Side-chain replacements in a minibinder against a C40 family peptidase

The target was a C40 family peptidase from Acidobacteriota.

Target sequence: MIELYKRFLGLPYTWGGTSSFGYDCSGFTQMLVRRGGVQMPRDAQPQADWEGQQKVEKSGLQSGDLLYFGASAKKITHTGFYIGNGEFIHSTTSDMPVIQISRLDDEKWTKLLVGCRRWKR

Starting binder sequence: SMSEREGRARYYRVLEVLMDGIADLPDDPGERRRALLRLRRFVRRNIRQPRQRRRNVAFIERLL

Folding the sequences together gives this model.
């Protein structure tokens, strides 16, 4: 049981500049899902709106599900890859600009969560 | 600008190759080391931005 995502922890998968929302994060999740044989849209909002993913409730999250964050379901600015036990892996510049693990019950992520999705695998 | 967008797109294309190489690393320690050295060479040749190149090389070297 090798969790592929662990191999990428600490990778500087960021371009730099002023924003981590929408582009760095969705490129990383797109790559992980591509390794599972599925091609998602590149940007986070199209990913969340894509018919190739089905809506799931937060209470039913499973490892491999995608999390979408923003002001609303129509204003998604960030995405992450759920890895179980309340944790998700994502590319963000909000701390260290590397691929890292965060907790979904951290208040800043809890209040921004606007969608959970499951791609066909 | 177009140059910045092109540089960003190129950077992420290079990172896709790096990430595929990391995902496919062999279990055998000798083969794994050779694969990592090959990826380090690839990063040195293909990441044009010096800070990003150094950061990605450092990442690979932590895996050696």
């Amino acid at each position: 049981m090798i969790e592929l995502y662990k191999r990428f922890l600490g990778l500087p998968y960021t371009w730099g500049g002023t924003s981590s929302f929408g582009y760095d994060c969705s490129g990383f999740t797109q790559m992980l899902v591509r390794r599972g044989g599925v091609q998602m849209p590149r940007d986070a909002q199209p990913q969340a709106d894509w018919e190739g993913q089905q809506k799931v409730e937060k209470s039913g999250l499973q490892s491999g599900d995608l999390l979408y964050f923003g002001a609303s379901a129509k204003k998604i600015t960030h995405t992450g890859f759920y890895i179980g036990n309340g944790e998700f892996i994502h590319s963000t510049t909000s701390d260290m600009p590397v691929i890292q693990i965060s907790r979904l019950d951290d208040e800043k992520w809890t209040k921004l969560l606007v969608g959970c999705r499951r791609w066909k695998r | 600008s177009m140059s910045e967008r092109e540089g960003r797109a190129r950077y992420y294309r290079v990172l896709e190759v790096l990430m595929d190489g990391i995902a496919d690393l062999p279990d055998d320690p000798g083969e794994r080391r050779r694969a990592l050295l090959r990826l380090r060479r690839f990063v040195r040749r293909n990441i044009r931005q010096p800070r990003q190149r150094r950061r990605n090389v450092a990442f690979i070297e932590r895996l050696l």

All structures and binding outcomes reported here were computed predictions, and none was measured experimentally.

(1) Applied to the starting binder, V17N was predicted to be highly detrimental to binding. Binder Val17, in helix 1, had made no consistent target contact, yet the Asn17 candidate could not be placed reliably on the target. No direct contact explained this, although a polar amide may have disturbed the binder's own packing. The starting design remained the incumbent.

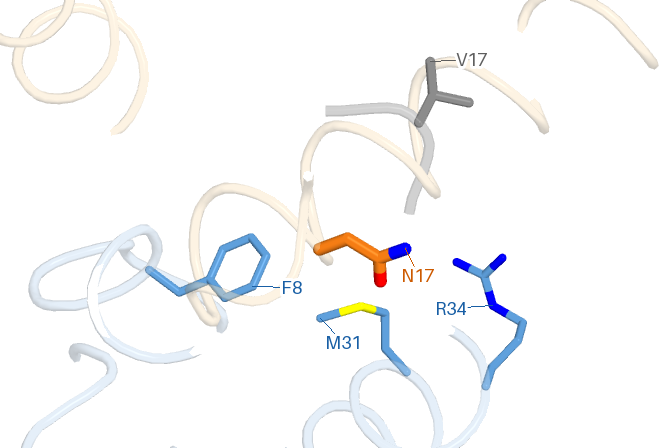
Close-up of V17N, with the old side chain in gray, the new one in orange, and target Phe8, Met31 and Arg34 in blue. These views use one predicted model apiece and draw its polar contacts as dashes; the discussion ignores those that don't recur across predictions.

(2) With D24P in place, the modeled binder fell far short of the incumbent. Binder Asp24, at the end of helix 1, had formed a salt bridge with target Arg35, and the candidate had no well-defined binding mode. Proline removed the charge and restricted the backbone, either of which could have been responsible.

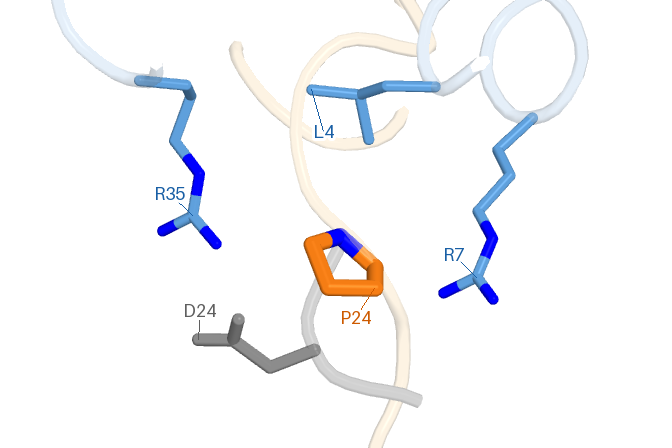
Close-up of D24P with target Leu4, Arg7 and Arg35.

(3) When L25D was applied, binding was expected to weaken sharply. Binder Leu25, in the loop after helix 1, had only grazed target Arg7. Although aspartate could in principle pair with that arginine, no dependable complex emerged. The leucine may have mattered for the shape of the loop.

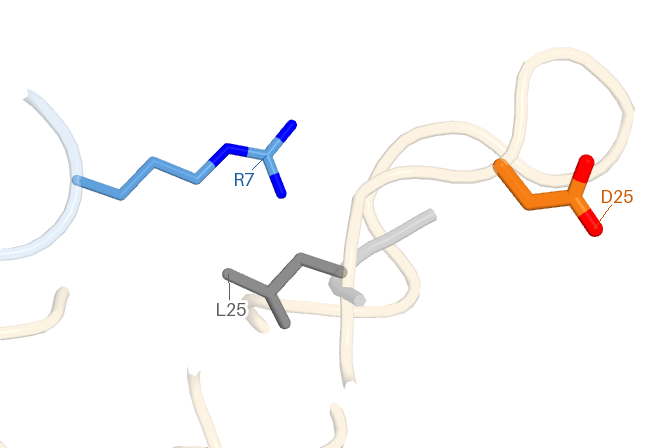
Close-up of L25D with target Arg7.

(4) According to the prediction, F59L made binding much weaker. Binder Phe59, in helix 3, had rested against target Phe8, Gly10 and Leu11, whereas the Leu59 candidate's placement was uncertain. Leucine is also hydrophobic, so this patch probably required the size or flat face of the ring.

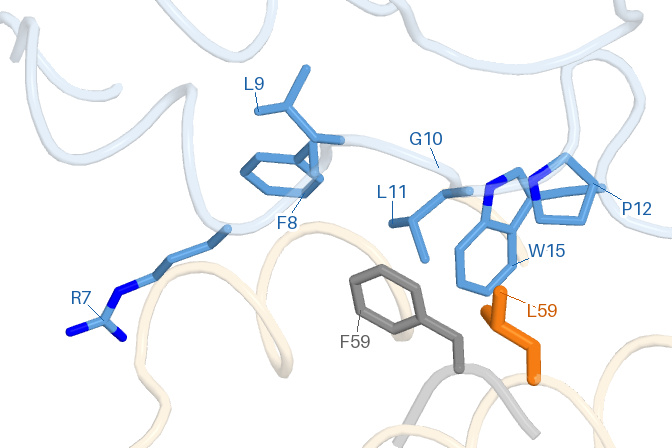
Close-up of F59L with target Phe8, Gly10, Leu11 and Pro12.

(5) When M19F was modeled, the complex was stabilized, and this candidate became the incumbent. Binder Met19, in helix 1, had contacted target Phe8, Leu11, Tyr13, Phe28 and Met31. Phe19 kept target Phe8, Phe28 and Met31 and exchanged the loop residues for the helical Leu32 and Arg35. A rigid ring plausibly filled this largely hydrophobic site better. Binder Tyr12 also left target Tyr13 for Gly27, Gln30 and Met31.

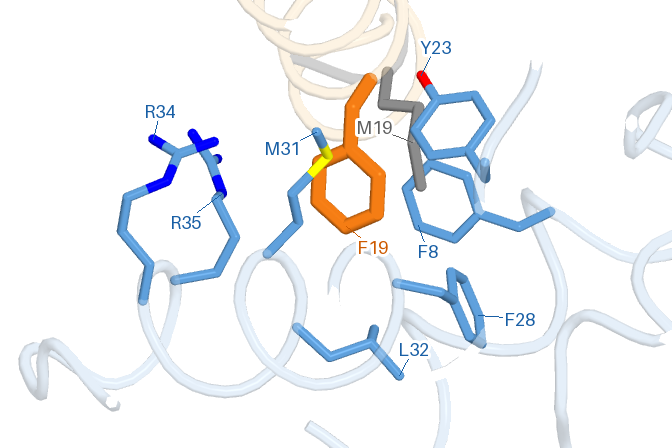
Close-up of M19F with target Phe8, Phe28, Met31, Leu32 and Arg35.

(6) The L63R candidate was set against the incumbent, and its predicted binding was about the same. Binder Leu63, in helix 3, had lacked a stable target contact, while Arg63 hydrogen-bonded to the backbone of target Leu9. Binder Tyr12 meanwhile traded its new contacts for target Tyr23. The added bond brought no evident net benefit, and the candidate was not adopted.

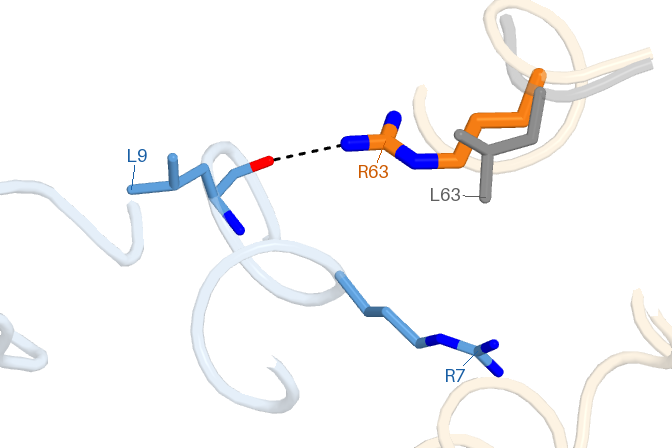
Close-up of L63R with target Arg7 and Leu9.

(7) Applied to the incumbent, E16D was predicted to be detrimental to binding. Binder residue 16, in helix 1, lay against target Met31 both before and after, but binder Tyr12 lost its contacts with target Gly27, Gln30 and Met31. That loss, or aspartate's lower helix propensity, may have contributed. The candidate was set aside.

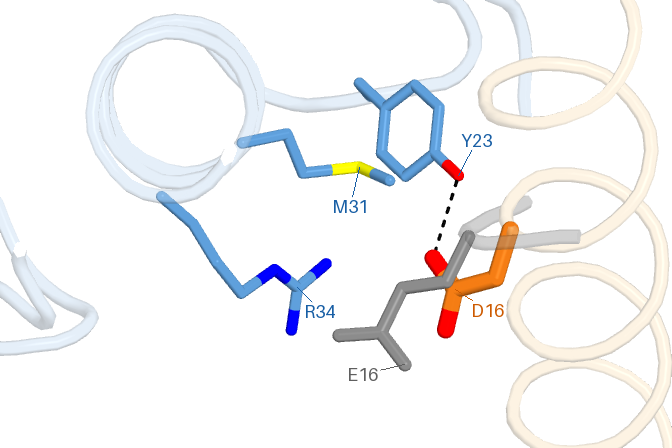
Close-up of E16D with target Tyr23, Met31 and Arg34.

(8) With L15I in place, the binder appeared to match the incumbent in predicted binding. Binder Leu15, in helix 1, had made marginal contact with target Met31, and Ile15 sat against both Tyr13 and Met31. The position seemed to tolerate either aliphatic shape, and leucine was retained.

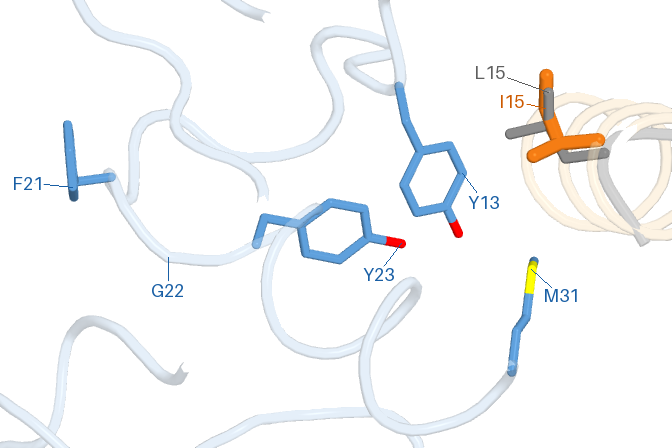
Close-up of L15I with target Tyr13, Tyr23 and Met31.

(9) When L25H was applied, the hold on the target was expected to weaken greatly. In the incumbent, the backbone of binder Leu25 had hydrogen-bonded to target Arg7. His25 scarcely reached that residue, and the binder shifted on the target. As with aspartate, a more polar side chain may have altered how the loop presented its backbone.

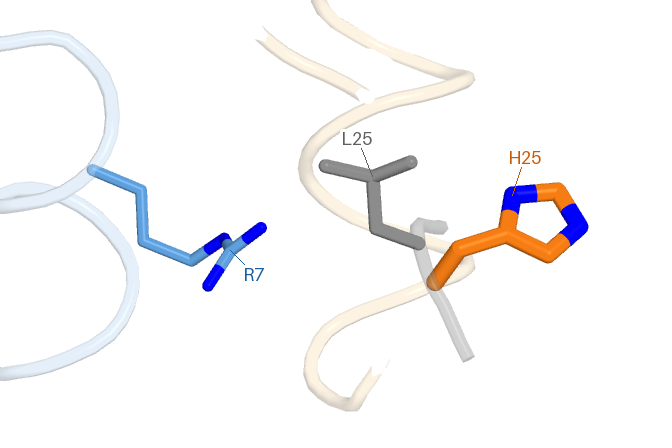
Close-up of L25H with target Arg7.

(10) According to the prediction, G7R/E16D/N56H/L63R made binding stronger, and all four replacements entered the incumbent. In helix 1, binder Arg7 lay against target Trp15, where glycine had made no lasting contact, and binder Asp16 kept the contact with target Met31. In helix 3, binder His56 preserved asparagine's packing against target Pro12 and added a hydrogen bond to its backbone, while binder Arg63 again bonded to the backbone of target Leu9. Binder Glu4 and Arg8 also engaged target Trp15. Fuller coverage of that indole ring, a favorable partner for arginine, was a plausible benefit. No single replacement could be credited, however, and on their own E16D had been unfavorable and L63R neutral.

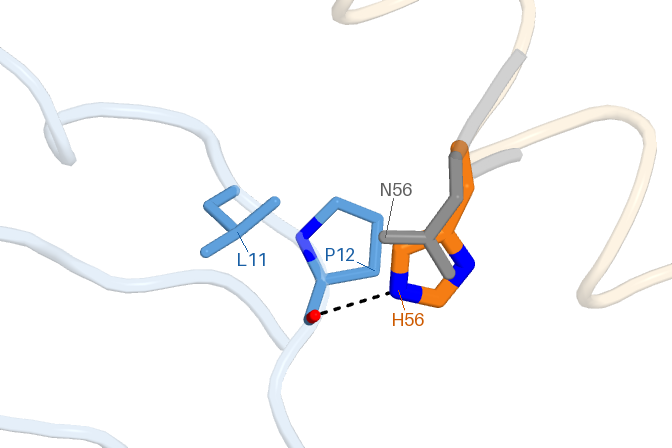
Close-up of N56H with target Leu11 and Pro12.

(11) When L15E was modeled, the complex was severely destabilized. Binder Leu15 had packed against target Tyr13, whereas Glu15 met target Tyr23 in a shifted complex, and binder Glu4 and Arg7 lost target Trp15. Given the tolerance for isoleucine, a charge was probably unsuitable against this aromatic surface.

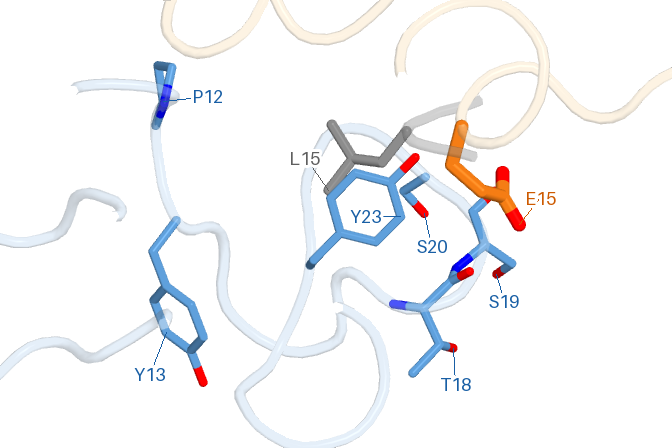
Close-up of L15E with target Pro12, Tyr13 and Tyr23.

(12) The Y12F candidate was compared with the incumbent, and its predicted binding was superior, so it was carried forward. Binder Tyr12, in helix 1, had contacted target Trp15, Tyr23 and Asp24, hydrogen-bonding to Asp24 and the Trp15 backbone. Phe12 gave up those bonds but kept the packing and extended it to target Tyr13 and Thr14. Binder Arg8 also gained a hydrogen bond to the backbone of target Ser19. Without a hydroxyl to satisfy, the ring may have settled more closely into the site.

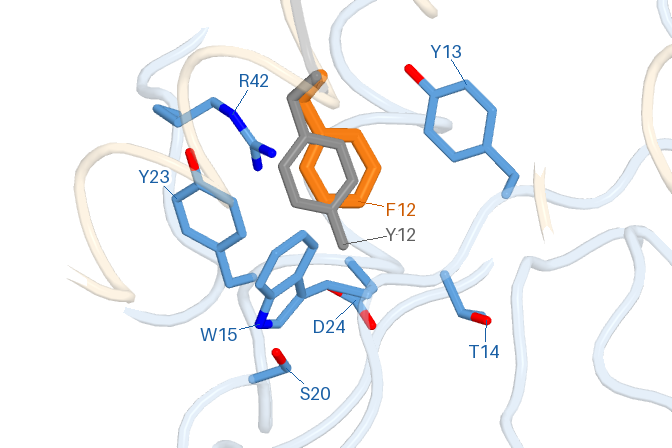
Close-up of Y12F with target Tyr13, Thr14, Trp15, Tyr23 and Asp24.

(13) Applied to the new incumbent, D24Y was predicted to be very harmful to binding. Binder Tyr24 still touched target Arg35, but the aspartate's salt bridge was gone, as was the contact between binder Ala23 and that arginine. Together with the proline result, this suggested that the negative charge mattered.

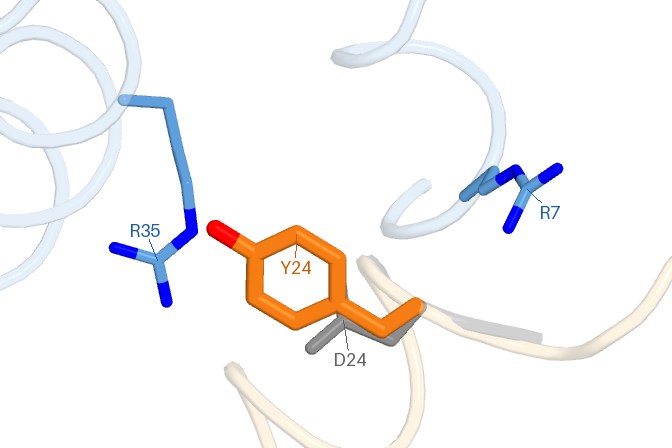
Close-up of D24Y with target Arg7 and Arg35.

(14) With A23V in place, the modeled binder underperformed the incumbent by a wide margin. Binder Ala23, in helix 1, had hydrogen-bonded through its backbone to target Arg7 and nestled against target Arg35. The valine candidate found no convincing position on the target. Its branched side chain may have been too bulky here, or less suited to the helix.

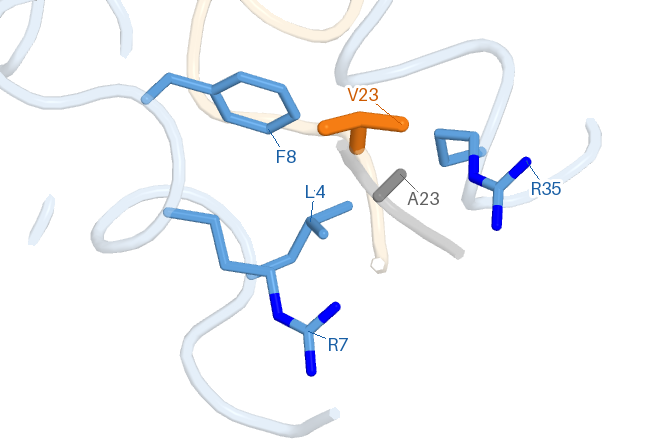
Close-up of A23V with target Leu4, Arg7, Phe8 and Arg35.

(15) When E4G/I22V/H56Q/F59M was applied, binding was expected to weaken drastically. In helix 1, binder Glu4 had hydrogen-bonded to target Trp15, and binder Ile22 had contacted target Arg7, Phe8 and Leu11. In helix 3, binder His56 and Phe59 had together covered target Gly10, Leu11 and Pro12. The new complex was too uncertain for contacts to be assigned. Loss of the Phe59 ring was a reasonable suspect in view of F59L, but the four effects could not be separated.

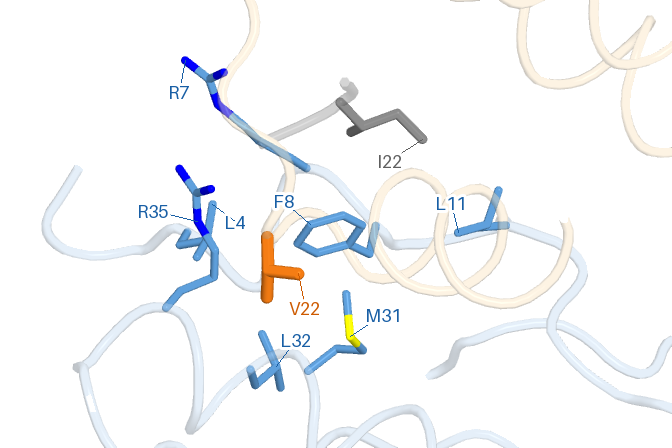
Close-up of I22V with target Arg7, Phe8 and Leu11.

(16) According to the prediction, R8L made binding far weaker. Binder Arg8, in helix 1, had lain against target Trp15 and Tyr23 and bonded to the Ser19 backbone. Leu8 made no persistent contact, the binder moved, and binder Glu4 lost target Trp15. Arginine's reach and its charged, hydrogen-bonding tip probably suited this site in ways leucine could not.

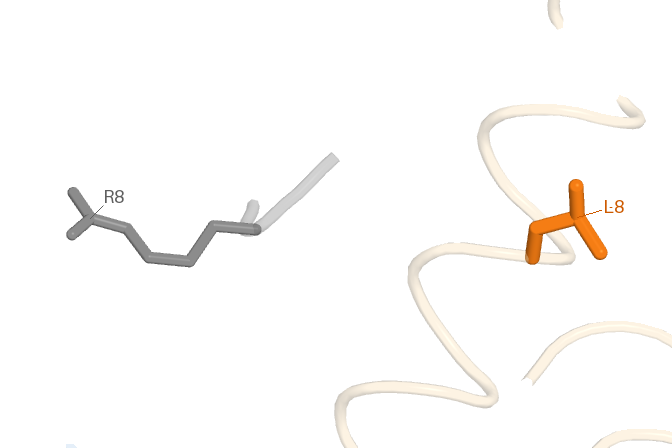
Close-up of R8L, with no target residues drawn.

The best design overall was candidate 12, which carried G7R/Y12F/E16D/M19F/N56H/L63R. It was predicted to bind far better than the starting binder, and its interface was modeled with confidence.

Final binder sequence: SMSERERRARYFRVLDVLFDGIADLPDDPGERRRALLRLRRFVRRNIRQPRQRRRHVAFIERRL

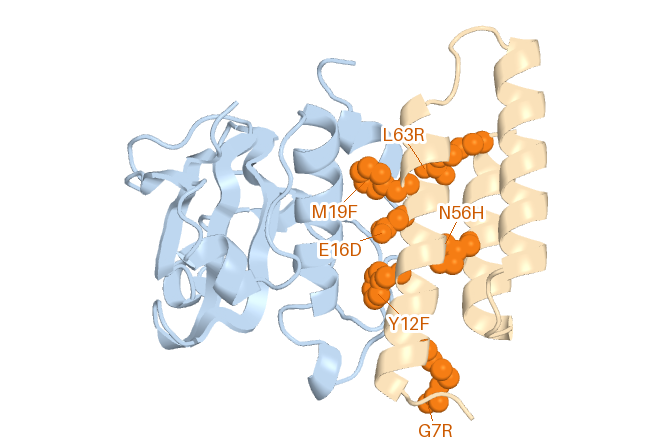
The whole final complex, with the target in pale blue, the binder in pale orange, and side chains that differ from the start as orange spheres.

The predictions favored a binder whose helix 1 presented two phenylalanines: Phe19 against target Phe8, Phe28, Met31 and Leu32, and Phe12 among target Tyr13, Trp15 and Tyr23. Between them, binder position 15 suited an aliphatic side chain. Binder Arg8 was favored beside target Trp15, accompanied by binder Glu4 and Arg7, whose separate contributions were not established. At the other end of the helix, the preferred arrangement was a small residue at binder position 23, an aspartate at 24 paired with target Arg35, and leucine at 25. In helix 3, an aromatic ring at position 59 was favored over target Gly10 to Pro12.

The predictions disfavored a negative charge at binder position 15, the polar replacements tried at 17 and 25, added bulk at 23, loss of the acid at 24, and leucine at 8 or 59. They also gave no assurance that an extra hydrogen bond would help, since adding one at position 63 was neutral on its own and trading those at position 12 for wider packing was beneficial.